# Fitting a Minibinder to an Ascorbate-Specific EIIA Component

The surface covered by the binder combined a helix with neighbouring loops. It presented a hydrophobic patch of leucine, methionine and phenylalanine, bordered by acidic side chains. It belonged to the ascorbate-specific PTS system EIIA component of Erysipelothrix sp., and a 90-residue minibinder faced it mainly with its first two helices.

Target sequence: MLLEKIIDGGLYQFIDTEVTSWEEAIKISCEPLVREGIVDETYAQQLIDQVNEHGPYIVLLPNLAMPHTSQNAQGVTDTAIAFTRFKKPVSFTPGDETKDAQVFFTLAAANETKHLENMAGLFEMLSEEDTLSQVMEAQNLGDLQNIVATLKKHLI

Starting binder sequence: MNATIKLLKKIIKRLKKLLKKISKSKSNKKKKKEILAFFAQFLPYLSDFARKRLEKKIDDDDDDEEIEKYFELFDELDEVEKELIEALNQ

In silico complex, binder last:
Amino acid sequence: MLLEKIIDGGLYQFIDTEVTSWEEAIKISCEPLVREGIVDETYAQQLIDQVNEHGPYIVLLPNLAMPHTSQNAQGVTDTAIAFTRFKKPVSFTPGDETKDAQVFFTLAAANETKHLENMAGLFEMLSEEDTLSQVMEAQNLGDLQNIVATLKKHLI
Amino acid sequence: MNATIKLLKKIIKRLKKLLKKISKSKSNKKKKKEILAFFAQFLPYLSDFARKRLEKKIDDDDDDEEIEKYFELFDELDEVEKELIEALNQ
Repeated sequence: MLLEKIIDGGLYQFIDTEVTSWEEAIKISCEPLVREGIVDETYAQQLIDQVNEHGPYIVLLPNLAMPHTSQNAQGVTDTAIAFTRFKKPVSFTPGDETKDAQVFFTLAAANETKHLENMAGLFEMLSEEDTLSQVMEAQNLGDLQNIVATLKKHLI
Repeated sequence: MNATIKLLKKIIKRLKKLLKKISKSKSNKKKKKEILAFFAQFLPYLSDFARKRLEKKIDDDDDDEEIEKYFELFDELDEVEKELIEALNQ
């Protein structure tokens, strides 16, 4: 179960400081992955470069970003997803609030197959009834643990 | 069976089940459309992944049976996309 793996791996953070740029938000969102040796220090800049080239394609739902590369990235040695919640929504496009995001699921994958599995798993979890709302409202680890408990009741 | 084809078939099967579950949900219309729009953003990743693998198989002069399986996957993806569009228009 995806969210349980995030919790068990310590790949979550709740940021209580204001972040003034989307570039810094991406760097912060990668920190759990760098800390655990899943990606190297270049990964955040690779993501920033793709957003600069292609626009904020990573904002896939209102208030939710899924930083990921469109192809195999350099410096990735394992496969994982990290969760980050910022204190306030981060603006990717000045004047366009539809590109604001407060919750980040930052993806890293060792190959394209693992990347597809990550995307599919995240998409399926967030599409479960009430799960998206619960994720968007989560303020601490206890809230994430409650979401996992709820999802386990529906596995039967 | 090719491991990639097996993975794609498994994901497509799960997406079909999820789409039916969303369509039958008692959630309000706005909430359904948000989830379906998110669903819709995932389909291009699947299609692109399958297309790149098919192109590689053709270039490598691989098994015609495997190539035919990729065409079957594209037919299934087209079906999912059609069902998604119908759901979004409700």

All structures and binding outcomes here were computed, and none was measured. Each step made edits to the binder and was compared with the baseline, the best design up to that point.

## Step 1: Tyr45Asn/Arg53Lys

The predicted binding call for Tyr45Asn/Arg53Lys was a large loss, and the baseline stood. On binder helix 2, Tyr45 had hydrogen-bonded to target His68 and rested against Met119, while Arg53 had formed a salt bridge with target Glu112. Neither replacement kept a steady contact, perhaps because both had less reach.

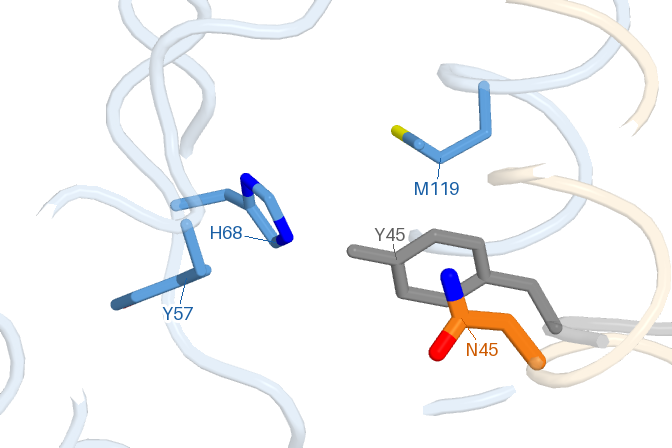
Tyr45Asn, with the old side chain gray, the new one orange, and target Tyr57, His68 and Met119 blue. Only one of the repeated predictions is pictured each time, with dashes for its possible hydrogen bonds; some don't hold up in repeat predictions, and the text doesn't count them.

## Step 2: Ser25Thr/Phe42His

As far as predicted binding went, Ser25Thr/Phe42His was highly detrimental and was discarded. Binder Phe42, on helix 2, had nestled among target Leu116, Met119, Ala120 and Phe123, whereas loop residue Ser25 only grazed target Glu129. The variant could not be placed reliably. A polar imidazole probably suited the hydrophobic patch poorly, although that edit was not tested alone.

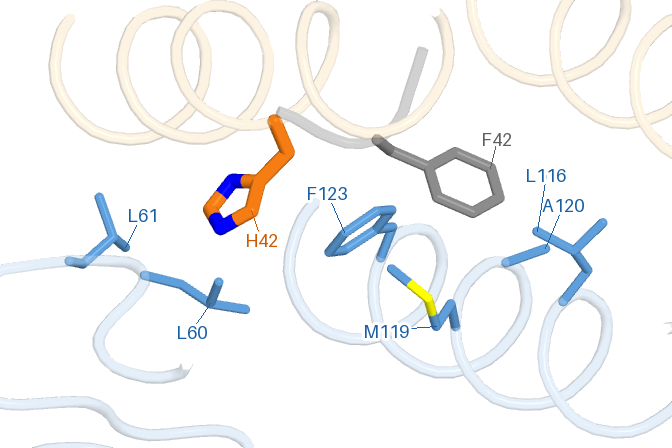
Phe42His beside target Leu116, Met119, Ala120 and Phe123.

## Step 3: Phe38Glu/Phe39Leu/Gln41Arg

As a result of Phe38Glu/Phe39Leu/Gln41Arg, much predicted affinity was lost, and the edits were dropped. Binder Phe38 had contacted target Leu60, Leu61, Met66, Phe123 and Leu126. Further along helix 2, Phe39 had brushed target Phe123, and Gln41 had hydrogen-bonded to the backbone of target Leu60. No dependable arrangement emerged, but burying a carboxylate at position 38 was a plausible cost.

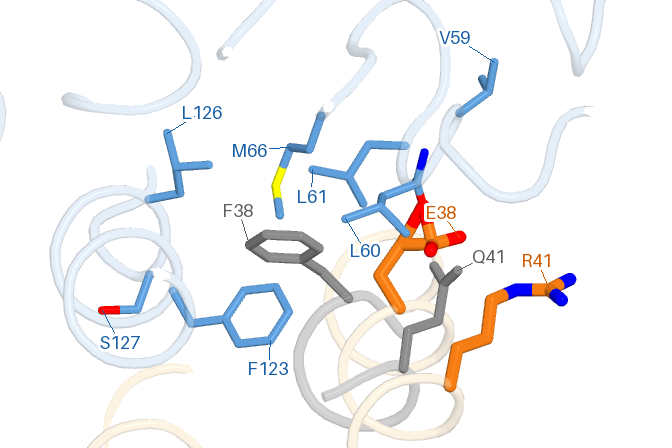
Phe38Glu and Gln41Arg near target Leu60, Leu61, Met66 and Phe123.

## Step 4: Leu7His/Arg14Asn/Phe38Ile

Leu7His/Arg14Asn/Phe38Ile yielded a binder predicted to be looser, so the baseline remained. On binder helix 1, His7 kept the contact with target Glu117 and added Thr113, but the short Asn14 lost the salt bridge to target Glu124. The β-branched Ile38 reached only target Leu61 and Phe123. Either loss could have mattered.

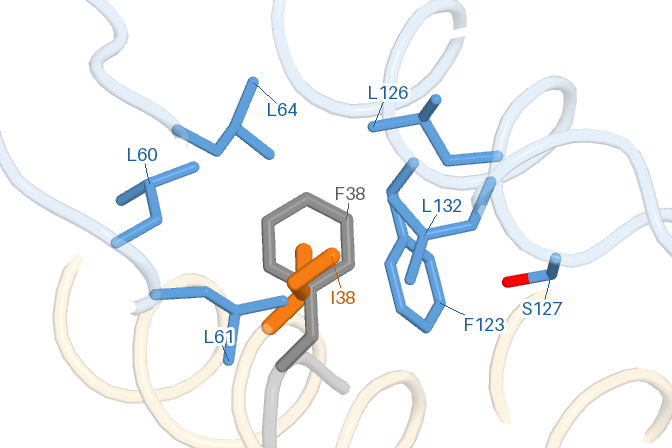
Phe38Ile with target Leu60, Leu61, Phe123 and Leu126.

## Step 5: Leu18Arg/Phe38Leu

When Leu18Arg/Phe38Leu was put into the binder, predicted affinity rose, giving a new baseline. On helix 1, Leu18 had leaned against target Glu124 and Ser127. Arginine hydrogen-bonded to that serine and paired with target Glu128, apparently a better match for this polar edge. Binder Leu38 preserved the phenylalanine's hydrophobic contacts except target Met66. Neither edit could be credited alone.

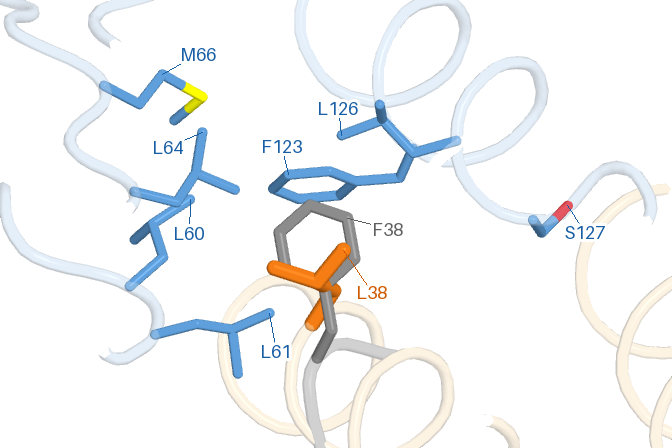
Phe38Leu among target Leu60, Leu61, Met66, Phe123 and Leu126.

## Step 6: Glu34Asp/Ile35Phe/Arg53Val

The computed verdict on Glu34Asp/Ile35Phe/Arg53Val was a loss, and these helix 2 edits were rejected. Binder Asp34 stayed marginal, Phe35 exchanged target Leu132 for Glu128 and Glu129, and Val53 touched target Glu112 without a salt bridge. The hydrogen bond from binder Tyr45 also disappeared. Hydrophobic groups may have been poor partners for these acidic residues.

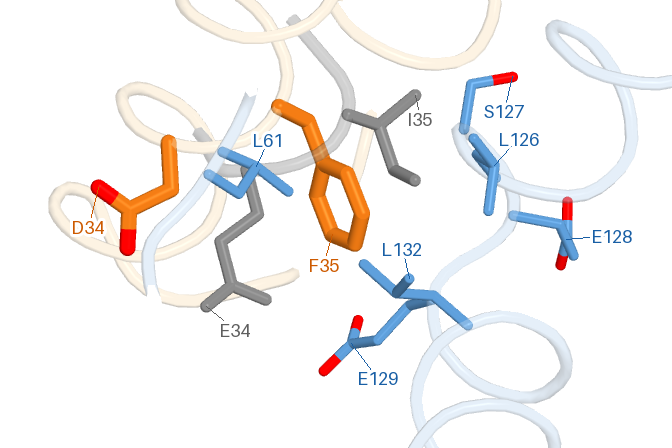
Ile35Phe and Glu34Asp near target Leu61, Ser127, Glu128 and Glu129.

## Step 7: Arg14Lys/Lys31Met

For modelled binding, Arg14Lys/Lys31Met was beneficial, and both edits entered the baseline. Binder Lys14 maintained the salt bridge to target Glu124 with less packing. Met31, on helix 2, gave up a salt bridge to target Asp130 and only skimmed Ser133. These contacts did not explain the gain.

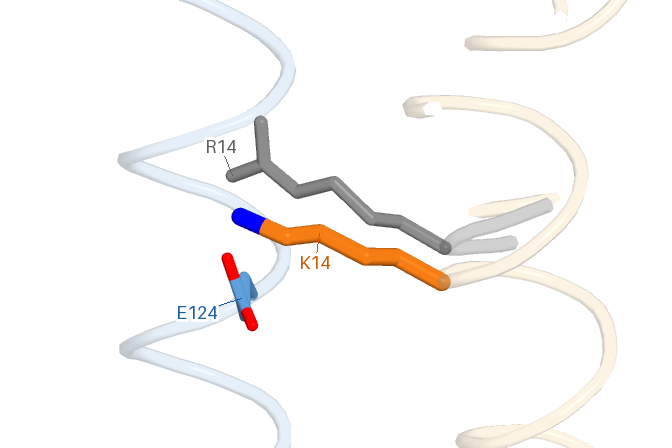
Arg14Lys opposite target Glu124.

## Step 8: Phe42Ala/Phe49Leu/Arg53His

With Phe42Ala/Phe49Leu/Arg53His, a great deal of predicted affinity was lost, and the baseline stood. Binder Ala42 reached only target Phe123. Phe49 had covered target Glu112, Thr113 and Leu116, a surface that leucine scarcely met, and binder His53 had no lasting partner. Together, the smaller side chains probably left helix 2 underpacked against the target.

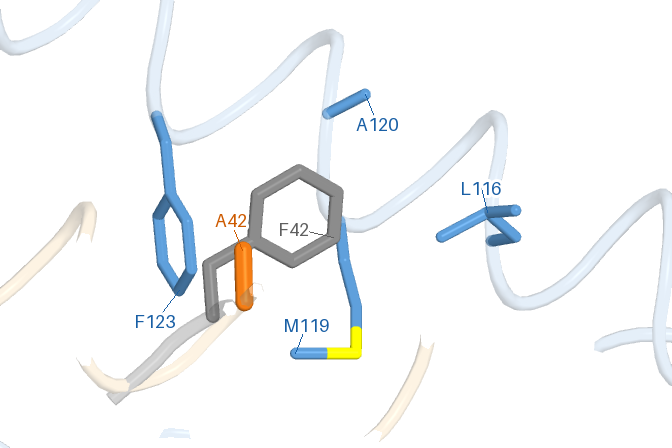
Phe42Ala with target Leu116, Met119, Ala120 and Phe123.

## Step 9: Ala37Thr/Val80Thr

Ala37Thr/Val80Thr yielded a binder predicted to be about equivalent to the baseline and was not retained. Binder Thr37 made fuller contact with target Leu61, to no evident advantage. Position 80, on helix 3, had no stable target contact before or after.

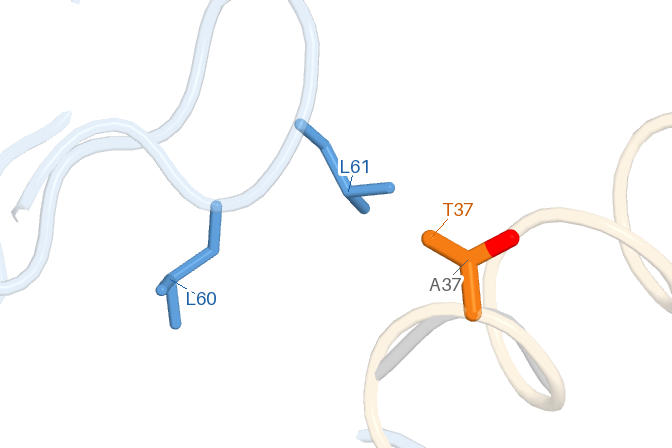
Ala37Thr beside target Leu60 and Leu61.

## Step 10: Leu7Lys/Ile35Leu

When Leu7Lys/Ile35Leu was introduced, predicted affinity fell sharply, and the pair was discarded. Binder Leu7 had lain against target Glu117, and Ile35 against target Ser127. The variant's placement was uncertain, and those modest contacts did not account for so large a loss.

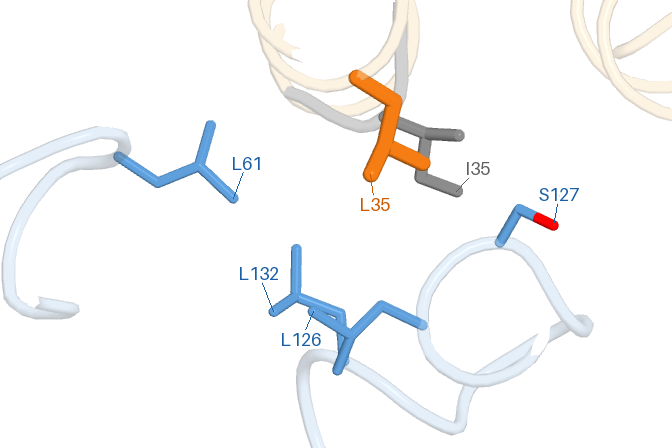
Ile35Leu near target Leu61, Leu126, Ser127 and Leu132.

## Step 11: Glu34Asp/Ala37Met/Leu38Ser

The binding prediction for Glu34Asp/Ala37Met/Leu38Ser was a loss, leaving the baseline unchanged. Binder residue 34 shifted from target Leu61 to Pro62, and Met37 found no steady partner. Small, polar Ser38 lost target Leu60 and Leu126, as isoleucine had, suggesting that reaching these leucines mattered.

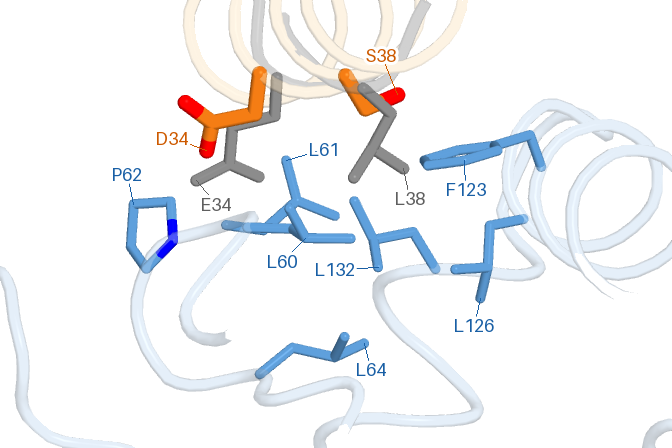
Leu38Ser and Glu34Asp with target Leu60, Leu61, Pro62 and Leu126.

## Step 12: Glu34Tyr/Gln41His/Phe42Pro

In terms of computed binding, Glu34Tyr/Gln41His/Phe42Pro was detrimental and was set aside. Binder Tyr34 added target Pro62, and His41 hydrogen-bonded to target His68 in place of the Leu60 backbone. Binder Pro42, however, retained only target Phe123. Losing the aromatic ring, along with proline's tendency to disturb helices, probably outweighed the new contacts.

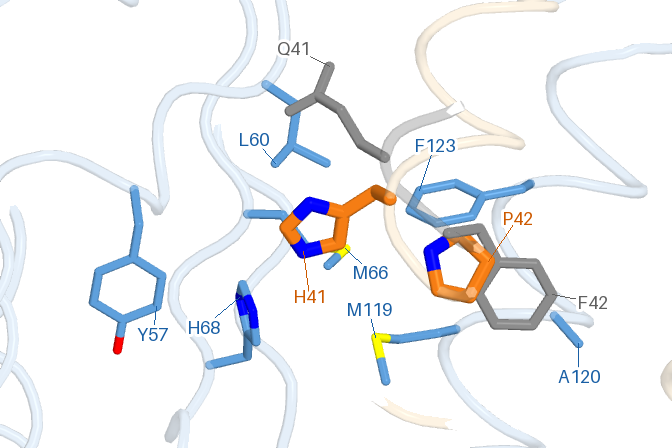
Gln41His and Phe42Pro near target Leu60, His68, Met119 and Phe123.

## Step 13: Gln41Lys/Lys52Arg

As a result of Gln41Lys/Lys52Arg, predicted affinity was neither clearly gained nor lost, so the baseline remained. Binder Lys41 stayed against target Leu60 without the backbone hydrogen bond, which therefore seemed dispensable. Arg52, on helix 2, conserved the positive charge and the salt bridge to target Glu112.

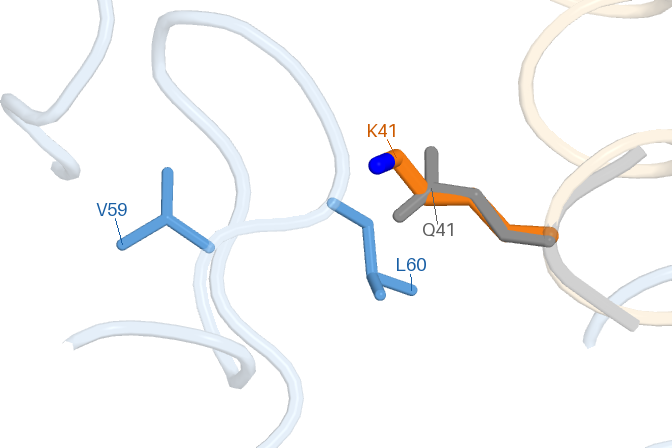
Gln41Lys beside target Val59 and Leu60.

## Step 14: Glu34Met/Gln41Glu

Applied to the baseline, Glu34Met/Gln41Glu gave roughly equal predicted binding and was not kept. Binder Met34 still met target Leu61, and Glu41 still met target Leu60, though without the hydrogen bond. Position 41 thus appeared to tolerate either charge.

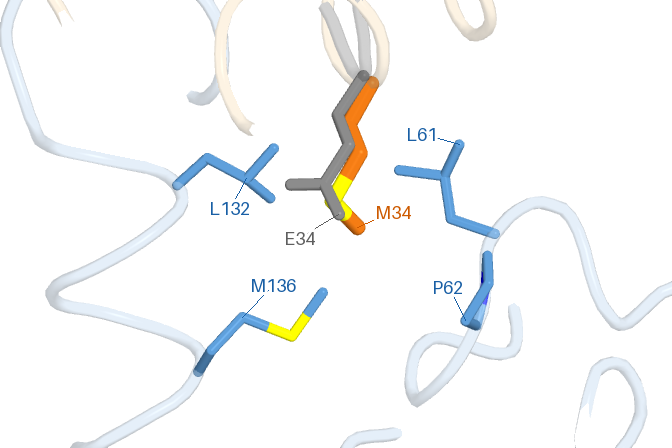
Glu34Met with target Leu61, Pro62, Leu132 and Met136.

## Step 15: Ile35Thr/Gln41Trp

When Ile35Thr/Gln41Trp went into the binder, predicted affinity held about level, and the baseline was retained. Binder Thr35 kept target Ser127, while Trp41 spread across target Leu60, Met66, His68, Met119 and Phe123. Binder Tyr45 meanwhile lost its hold on that histidine, so the large indole may merely have traded one set of contacts for another.

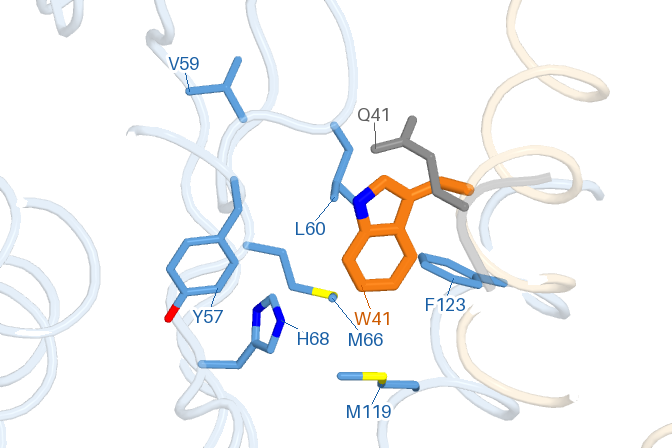
Gln41Trp among target Leu60, Met66, His68, Met119 and Phe123.

## Step 16: Phe39Glu/Gln41Lys/Lys52Arg

The predicted call for Phe39Glu/Gln41Lys/Lys52Arg was a gain, and it became the baseline. Binder Phe39 had rested against target Phe123 and Ser127, whereas glutamate hydrogen-bonded to the serine. Lys41 stayed on target Leu60, near the like charge of target Lys99, and Arg52 kept the salt bridge.

Because those latter edits had been neutral in step 13, Phe39Glu appeared to make the difference in this background. A polar partner may have suited the serine better, although binder Arg18 also left target Ser127 and Glu128 for Glu124.

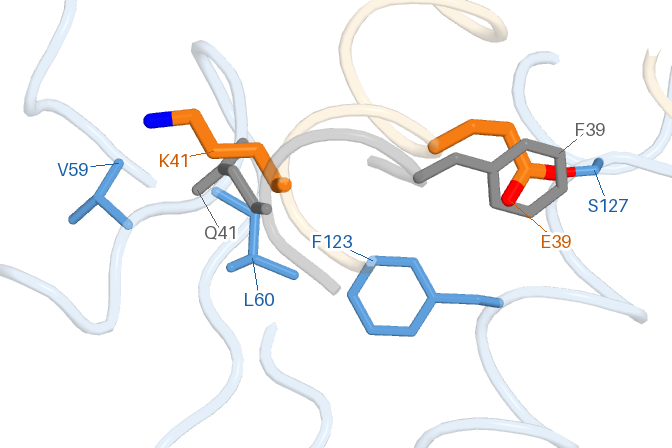
Gln41Lys and Phe39Glu with target Val59, Leu60, Phe123 and Ser127.

## What the target wants from a binder

The best design carried Arg14Lys/Leu18Arg/Lys31Met/Phe38Leu/Phe39Glu/Gln41Lys/Lys52Arg, from steps 5, 7 and 16. It was predicted to bind far better than the starting design, with a confidently modelled interface.

Final binder sequence: MNATIKLLKKIIKKLKKRLKKISKSKSNKKMKKEILALEAKFLPYLSDFARRRLEKKIDDDDDDEEIEKYFELFDELDEVEKELIEALNQ

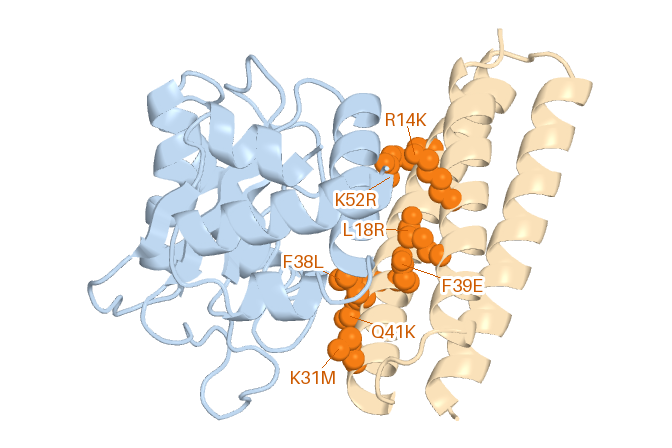
The final complex, with the target pale blue, the binder pale orange, and side chains that differ from the start as orange spheres.

The predictions favored a hydrophobic ridge on binder helix 2. Leu38 reached the target's cluster of leucines, Phe42 and Phe49 laid aromatic rings along the target helix, and Tyr45 offered both a ring and a hydroxyl to target His68. Binder Leu7, Ile11, Ile35 and Leu46 supplied supporting contacts.

Around that ridge, the predictions favored complementary polar groups: positive side chains at binder positions 14, 21 and 52 for target Glu124, Glu128 and Glu112, arginines at 18 and 53, and glutamate at 39 for target Ser127. Binder position 41 accepted varied chemistry, and extra contacts there brought no evident benefit.

The predictions disfavored designs that shrank the aromatic residues at binder positions 42, 45 or 49, placed polar or β-branched residues at 38, or replaced Leu7 or Arg53. Since those edits all came in combinations, the cost of each remained an inference.